The target is a DRBM domain-containing protein from Rhizoctonia solani.

Target sequence: MPSPYKFVDPRIKPYSAQLQECSERHKFELESKSTTKKENGYDVHEFYFIVNGIAYTQYMAISSTLKEAKNKAAGFIISSGVLEQFTG

Starting nanobody, numbered sequentially along the chain: QVQLAETGGGLVQPGGARTLSCAASESVFRSYYLGWYRQAPGKPRELVAEIFPGGGTNYGDSLKGRFTISRDNAANTVNLQMNNLAPEDTALYYCNADDMYSFDDNDYWGQGTQVTVSS

Computed backbone of the complex, before any changes:
């Protein structure tokens, strides 16, 4: 079994990139769903991850850009502890 | 410098199917989100689908499950399978690459390939 992935400060490496690396090390499926809405003329992106087929809608992120929403949602997943069941 | 080459556009009958392909370099495949956006005349560009380096996918809302994105690592292509095409799917389809290790929103775009569904 591979050693557990070590998450680092998100200012060094975006959380979405870290989550992707973690999924590759520990061989779990990582998919997502996003919804883009207009609010007062501005884009609003809703984004959540689906990990091994389980939709984590309780860890949905909302942001004005898709990239920021991805990174925020990845941060929620990472801090929640749900990944421990896949990493050991 | 990232270069993206789209193929597969053309005229399609309503209800038809078509596969779009986007060729990219091997290094882009390892660290970039790769995806498809579309823009119909007079409308804003919208996300169709994107795929992560590890194979995870993200789909835009308007597709009703009719489109599938996949990657072919041997060919360095990202493919968009489009089924049950309708006139509202007529648009210029763009390949997009966005470095997931970058904090900036400076993505790369292909020139686009036109898909026209006859009415």
């Amino acid at each position: 079994m591979p050693s557990p992935y070590k998450f680092v400060d998100p200012r060094i490496k975006p959380y979405s990139a870290q989550l992707q690396e973690c999924s590759e090390r520990h061989k779990f499926e990582l998919e997502s769903k996003s919804t883009t809405k207009k609010e007062n003329g501005y884009d609003v992106h809703e984004f959540y991850f689906i990990v091994n087929g389980i939709a984590y809608t309780q860890y949905m992120a909302i942001s004005s850009t898709l990239k920021e929403a991805k990174n925020k949602a990845a941060g929620f997943i990472i801090s929640s502890g749900v990944l421990e069941q896949f990493t050991g | 410098q990232v270069q993206l080459a789209e193929t597969g556009g053309g005229l399609v009958q309503p209800g038809g199917a078509r596969t779009l392909s986007c060729a990219a370099s091997e290094s882009v495949f390892r660290s970039y989100y790769l995806g498809w956006y579309r823009q119909a005349p007079g409308k804003p560009r919208e996300l169709v689908a994107e795929i992560f380096p590890g194979g995870g996918t993200n789909y835009g809302d308007s597709l009703k499950g009719r489109f599938t994105i996949s990657r072919d690592n041997a060919a360095n292509t990202v493919n968009l399978q489009m089924n049950n095409l309708a006139p509202e799917d007529t648009a210029l389809y763009y390949c997009n690459a966005d470095d997931m290790y970058s904090f900036d929103d400076n993505d790369y775009w292909g020139q686009g390939t036109q898909v026209t569904v006859s009415s």

Every structure and outcome here is predicted, and none rests on measurement.

## Design 1: P53R, F103L and D104E

Swapped into the starting sequence, P53R, F103L and D104E boost predicted binding. In the binder's CDR2, Pro53 only grazes target Glu24, whereas Arg53 forms a salt bridge with it. Nearby, binder Phe52 and Asn58 gain packing against the target strand from Leu30 to Ser32. In CDR3, Phe103 covers the target loop from Pro10 to Pro14, while the smaller Leu103 touches only Pro14. Binder position 104 keeps its backbone hydrogen bond to target Lys67.

The salt bridge is a plausible source of the gain, although no change is tested alone. All three are carried forward in the parent sequence, the best design so far.

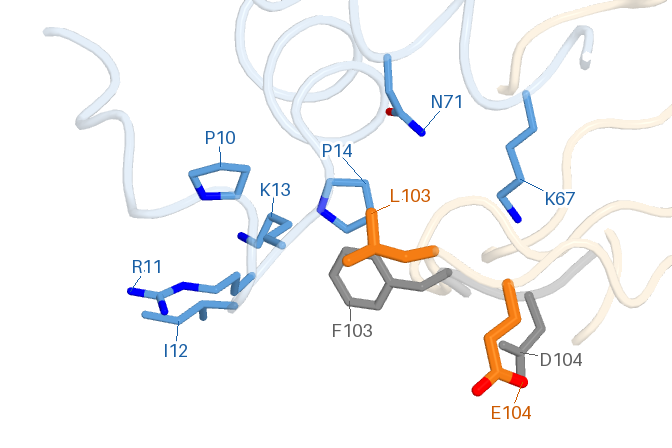
F103L and D104E beside target Pro10 to Pro14 and Lys67, with old side chains gray, new ones orange and target residues blue. In every panel, a dashed line is a polar contact in that particular model; the text counts only contacts that most of the models share.

## Design 2: R53K, Y101N and E104D

Should R53K, Y101N and E104D be made, recognition is predicted to deteriorate sharply, with no reliable bound arrangement. Lys53 keeps the binder's positive charge, and Asp104 restores its starting residue. Suspicion therefore falls on losing CDR3 Tyr101, which lies against target Lys13, Ala17 and Glu21 and hydrogen-bonds to Glu21, but the effects cannot be separated. The parent sequence stands.

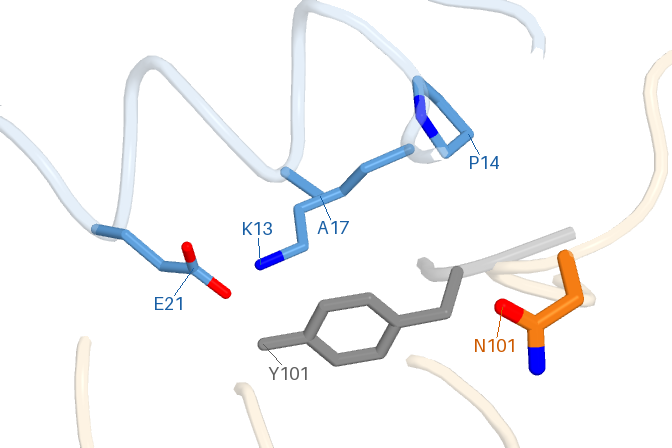
Y101N beside target Lys13, Pro14, Ala17 and Glu21.

## Design 3: R53Y

R53Y can be called a heavy loser for predicted binding. The binder's Arg53 pairs with Glu24 on a target helix, but the neutral Tyr53 scarcely reaches it. Binder Phe52 also loses its packing against target Leu30, Glu31 and Phe49, though binder Asn58 gains a hydrogen bond to target Ser32. Arginine is retained, and probably both complements the charge and helps seat CDR2.

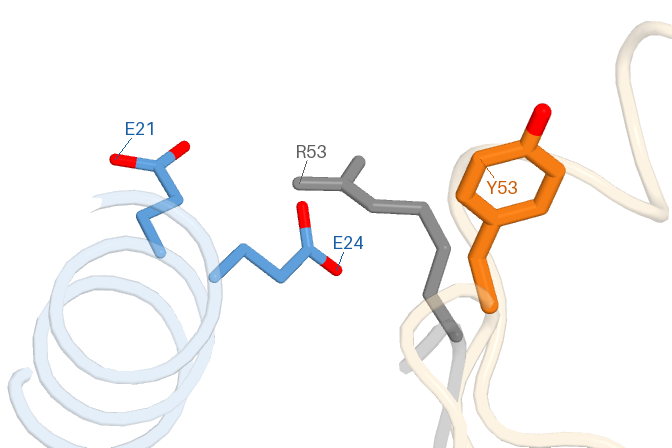
R53Y beside target Glu21 and Glu24.

## Design 4: F52I

Think of F52I as a large downgrade to modelled binding. The binder's Phe52, in CDR2, rests against target Gln20, Leu30, Glu31, Ser32 and Phe49. With isoleucine, no dependable complex emerges. Hydrophobicity alone appears insufficient here, and a side chain that branches close to the backbone may fit poorly. The change is dropped.

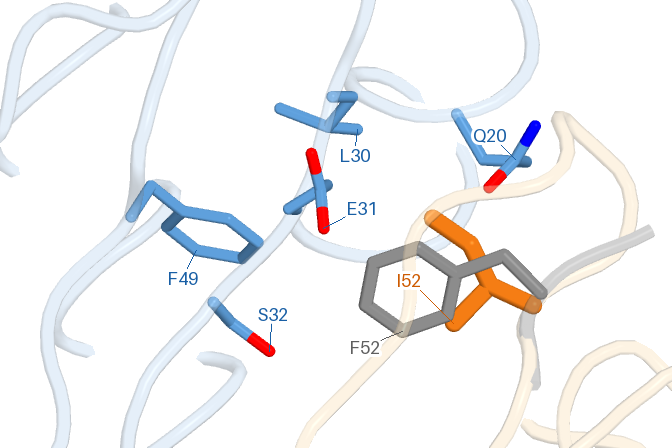
F52I laid onto the parent's pose, beside target Gln20, Leu30 to Ser32 and Phe49.

## Design 5: G56L

The predicted effect of G56L on binding is strongly unfavorable. Gly56, in the binder's CDR2, just brushes target Leu30 and Glu31, and the leucine variant cannot be placed with confidence. So light a contact does not explain the loss. Leucine may crowd the target strand, or the loop may need a backbone shape that glycine adopts more easily. Glycine stays.

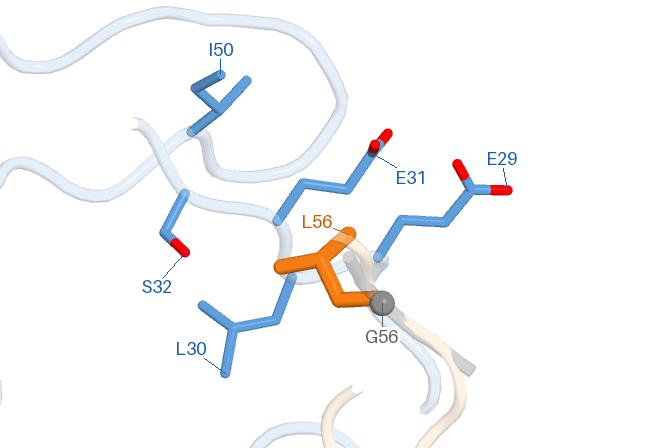
G56L laid onto the parent's pose, beside target Glu29 to Ser32 and Ile50.

## Design 6: Y101H

Introduced into the parent sequence, Y101H severely impairs predicted binding and leaves the binder's placement uncertain. Histidine is aromatic and can form hydrogen bonds, but it is shorter than tyrosine. It probably cannot both cover target Lys13 and Ala17 and reach Glu21 as binder Tyr101 does. This single change shows that the position is sensitive in itself, and tyrosine is kept.

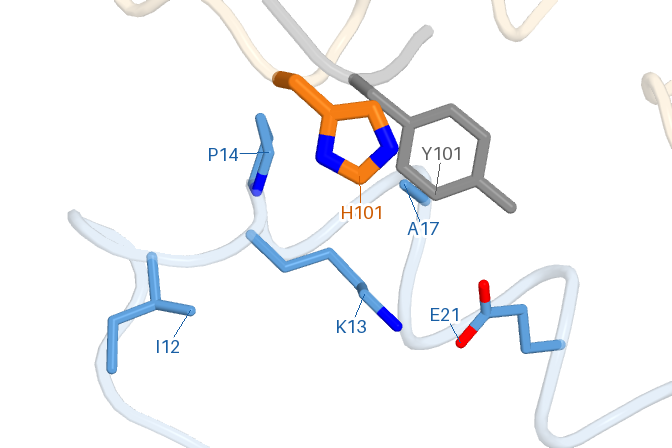
Y101H beside target Ile12 to Pro14, Ala17 and Glu21.

## Design 7: N58Y and D105E

If N58Y and D105E are made, recognition is expected to deteriorate greatly. In CDR2, Asn58 hydrogen-bonds to the backbone and side chain of target Ser34. Tyrosine gives this up to lie against target Ser32, Phe47 and Lys70, and the backbone of binder Tyr59 loses its hydrogen bond to target Lys33.

In CDR3, Glu105 keeps the packing of Asp105 against target Thr65, adds a hydrogen bond there and reaches Lys67. Binder Asp98 also gains a salt bridge to target Lys70. These additions apparently cannot replace the hydrogen bonds along the strand, and neither change is kept.

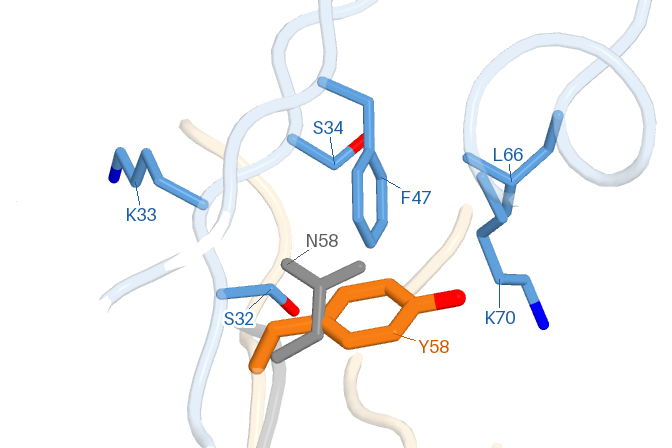
N58Y beside target Ser32 to Ser34, Phe47 and Lys70.

## Design 8: D98A and Y101F

Together, D98A and Y101F count as a heavy loser for computed binding. Both remove polar groups from the binder's CDR3. Ala98 lacks the salt bridge that Asp98 makes with target Lys67, and Phe101 still covers target Lys13 and Ala17 but loses Glu21, having no hydroxyl to offer it. Binder Asn58 and Tyr59 also lose contacts with the target strand, while binder Leu103 picks up target Asn71. Either change could be responsible, and both are dropped.

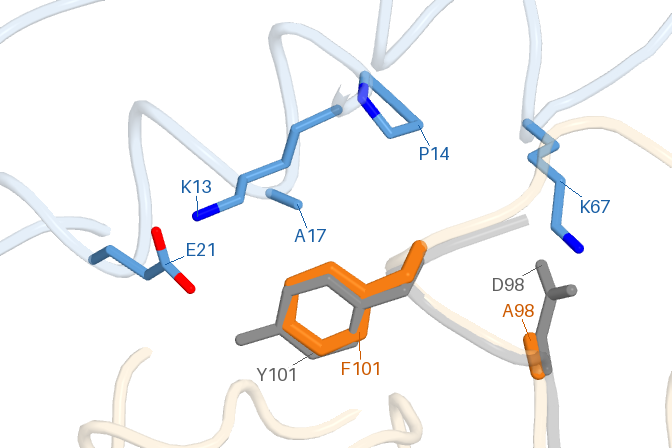
Y101F and D98A beside target Lys13, Ala17, Glu21 and Lys67.

## Design 9: F52N

Think of F52N as an upgrade to predicted binding. The binder's Phe52 packs broadly across target Gln20, Leu30 to Ser32 and Phe49. Asn52 keeps only the packing against Gln20, but hydrogen-bonds to that residue and to the backbone of target Leu30.

An amide can both donate and accept hydrogen bonds, so it plausibly satisfies polar groups that phenylalanine merely covers. Isoleucine offers neither these bonds nor the ring's flat face, which may explain its result. Asn52 joins the parent sequence.

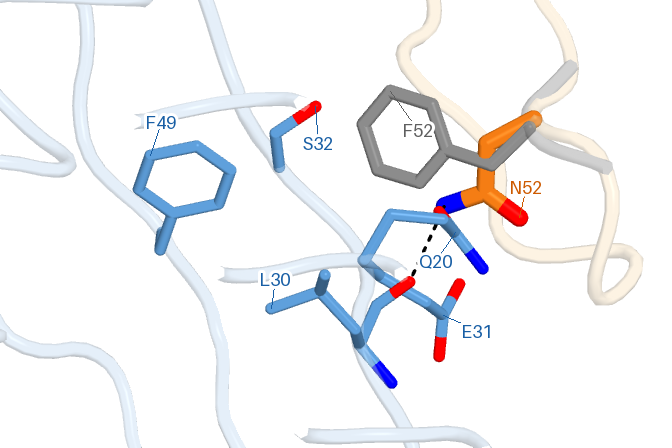
F52N beside target Gln20, Leu30 to Ser32 and Phe49.

## Design 10: N58S

For N58S, the computed effect on binding is strongly unfavorable. The binder's Ser58 touches and hydrogen-bonds to target Ser32, but lacks asparagine's hold on target Lys33 and Ser34. Binder Tyr59 again loses its backbone bond to Lys33, although framework Pro44 gains contact with target Lys38. Serine seems too short to span this stretch of strand, and asparagine remains.

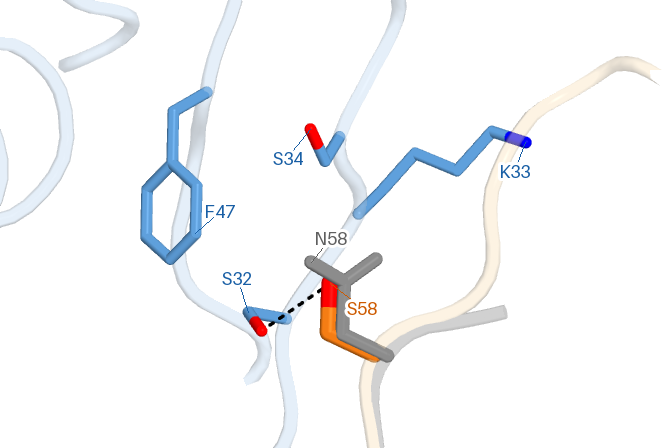
N58S beside target Ser32 to Ser34 and Phe47.

## Design 11: S102P, L103I and N106G

Swapped into the parent's CDR3, S102P, L103I and N106G greatly impair predicted binding, and no trustworthy complex results. In the parent, the Ser102 backbone hydrogen-bonds to target Lys67, Leu103 rests on target Arg11 and Pro14, and Asn106 makes no lasting contact. Proline restricts a backbone, isoleucine crowds it and glycine loosens it, so an altered loop shape is a reasonable guess. None is carried forward.

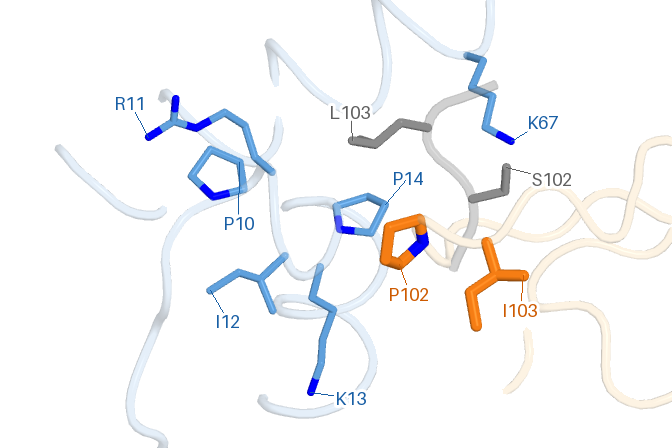
L103I and S102P laid onto the parent's pose, beside target Pro10 to Pro14 and Lys67.

## Design 12: Y33R

Should Y33R be made, modelled recognition deteriorates sharply. Tyr33, in CDR1, hydrogen-bonds to the side chain and backbone of target Ser16 and leans on target Lys70. Arginine loses these contacts and brings a positive charge near that lysine, probably causing repulsion. The binder shifts, its Asn52 and Tyr59 lose hydrogen bonds to the target strand, and its Asp98 no longer packs against target Lys67. Tyrosine stays.

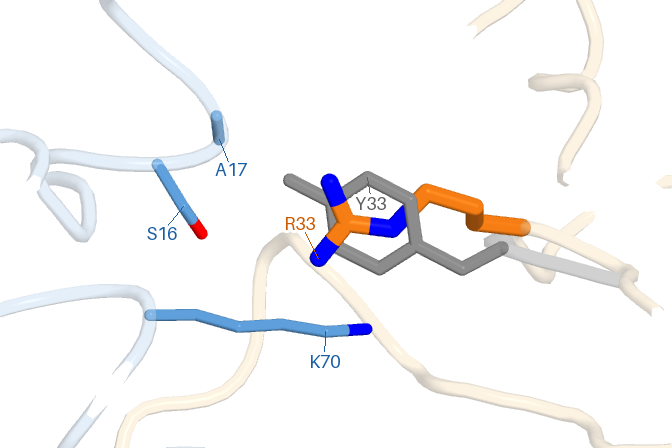
Y33R beside target Ser16, Ala17 and Lys70.

## Design 13: E50L and L103Q

The pairing of E50L and L103Q can be called a winner for predicted binding. In CDR2, Leu50 gives up the salt bridge from Glu50 to target Lys70 and only skims target Leu66. In CDR3, Gln103 preserves leucine's packing against target Arg11 and Pro14 and adds hydrogen bonds to the backbone of Pro10 and Arg11. Binder Tyr33 gains a bond to the backbone of target Ala17, while binder Asn58 trades its bond to the backbone of target Ser34 for one to Ser32.

Glutamine's amide seems well suited to the target loop's available backbone, though the credit cannot be divided between the changes. Both enter the parent sequence.

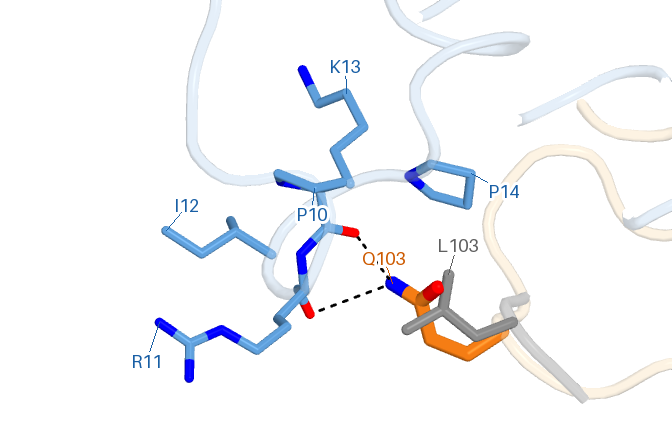
L103Q beside the target loop from Pro10 to Pro14.

## Design 14: G54S and D98G

Regard G54S with D98G as a major downgrade to predicted binding, leaving no well-defined complex. Gly54, in CDR2, sits at the fringe of target Gln20 and Glu24, where serine may be awkward. Glycine at binder position 98 removes the side chain that packs and pairs with target Lys67. The result echoes the design containing D98A, but Asp98 is not changed alone in either case. The parent sequence stands.

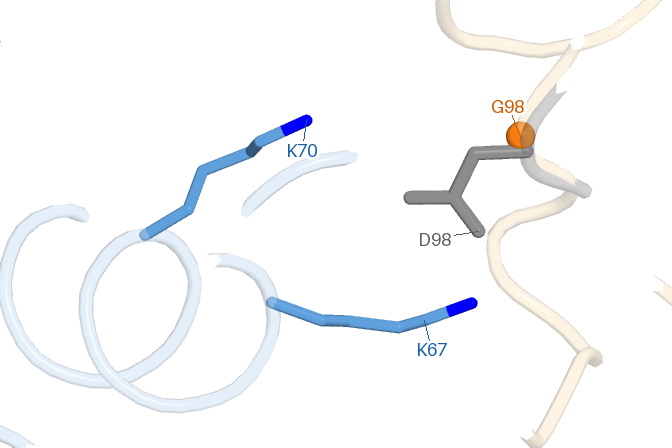
D98G laid onto the parent's pose, beside target Lys67 and Lys70.

## Design 15: Y33Q

The modelled effect of Y33Q on binding is unfavorable. The binder's Gln33 hydrogen-bonds to target Lys70, but loses tyrosine's packing there and its bonds to target Ser16 and Ala17. The penalty is milder than with arginine, possibly because glutamine brings no like charge to the lysine. Tyrosine is retained.

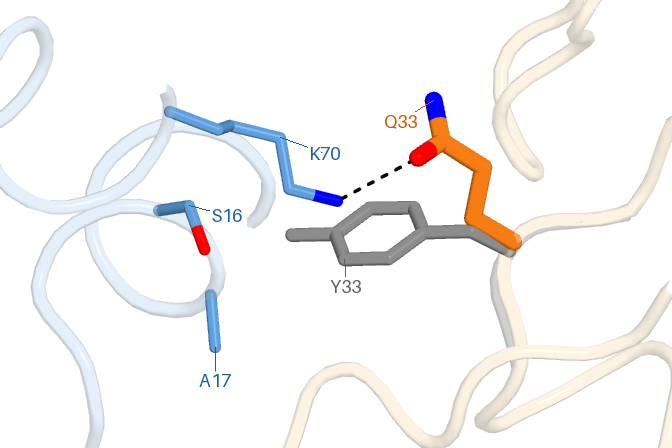
Y33Q beside target Ser16, Ala17 and Lys70.

## Design 16: S102D

Placed in the parent sequence, S102D severely impairs computed binding, and the binder finds no convincing position. An acid near target Lys67 might look attractive, but binder Ser102 engages that lysine through its backbone. The contacts do not explain the loss; aspartate may disturb a CDR3 that is already rich in acidic residues. Serine stays.

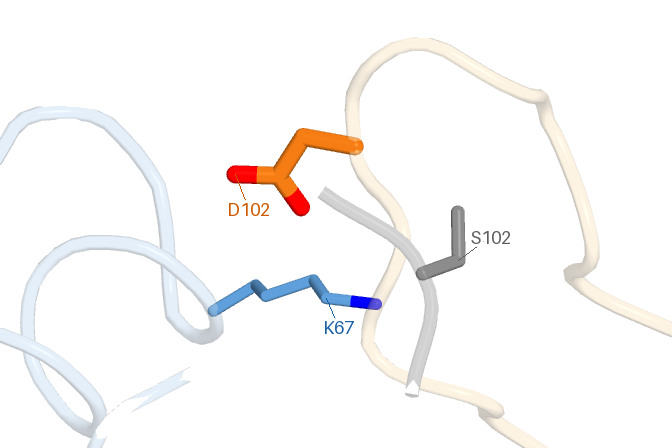
S102D laid onto the parent's pose, beside target Lys67.

## Design 17: N58L

If N58L is made, recognition is predicted to deteriorate greatly, with no credible bound structure. The parent's Asn58 hydrogen-bonds to target Ser32 and Ser34 and lies against Ser32 and Lys33. Leucine is similar in size but has no polar side-chain atoms. Together with the tyrosine and serine variants, this suggests that the site needs both asparagine's length and its amide. The change is dropped.

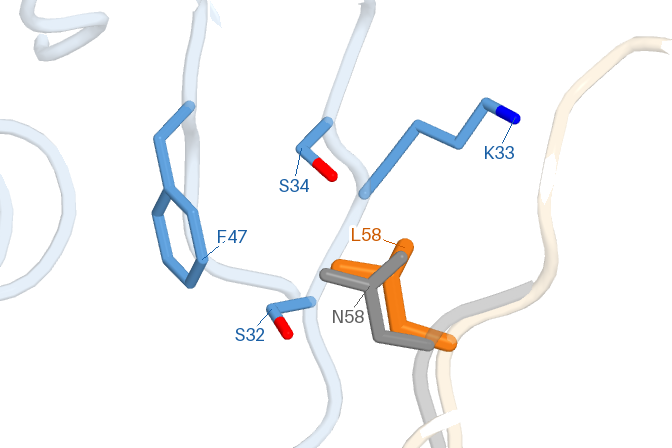
N58L laid onto the parent's pose, beside target Ser32 to Ser34 and Phe47.

## What the predictions favor

The best sequence is that of design 13, which carries E50L, F52N, P53R, F103Q and D104E relative to the start. It is predicted to bind far better than the starting nanobody, and its interface is modelled with confidence.

Final sequence: QVQLAETGGGLVQPGGARTLSCAASESVFRSYYLGWYRQAPGKPRELVALINRGGGTNYGDSLKGRFTISRDNAANTVNLQMNNLAPEDTALYYCNADDMYSQEDNDYWGQGTQVTVSS

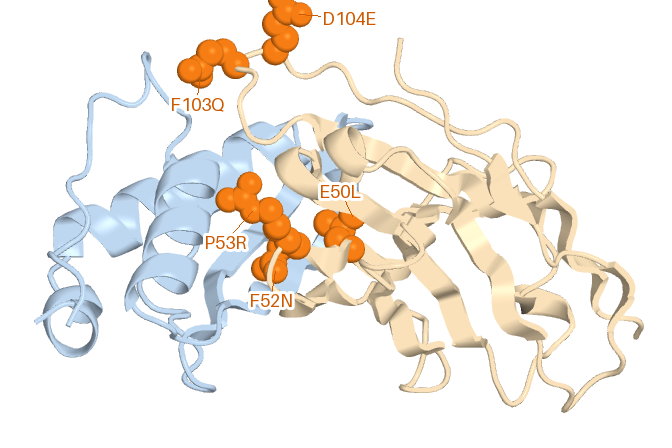
The whole final complex, with the target pale blue, the binder pale orange and side chains that differ from the start as orange spheres.

The predictions favor a binder that meets this target with precisely placed polar groups. In CDR2, that means a short amide at position 52 for target Gln20 and the Leu30 backbone, arginine at 53 for target Glu24, glycine at 56, and asparagine at 58 for target Ser32 and Ser34. The backbones of binder Thr57 and Tyr59 bond to the same strand, and framework Asp61 pairs with target Lys33.

Tyrosine is favored where a ring can pack while its hydroxyl bonds: at binder position 33, facing target Ser16, Ala17 and Lys70, and at 101, facing target Lys13, Ala17 and Glu21. Elsewhere in CDR3, Met100 rests on target Ala17 and Gln20, and the backbone at 99, 102 and 104 holds target Lys67, with serine preferred at 102. An acid at binder position 98 for that lysine and glutamine at 103 for the target loop also appear favored, though only on the evidence of combined changes. The salt bridge from binder position 50 is dispensable, at least alongside Gln103.

The predictions argue against positive charge at binder position 33, isoleucine at 52, tyrosine at 53, bulk at 56, aspartate and possibly proline at 102, and every replacement tried at 58 and 101. Neither added contact nor general resemblance is enough: the favored side chains tend to have both the reach and the chemistry for a particular partner on the target.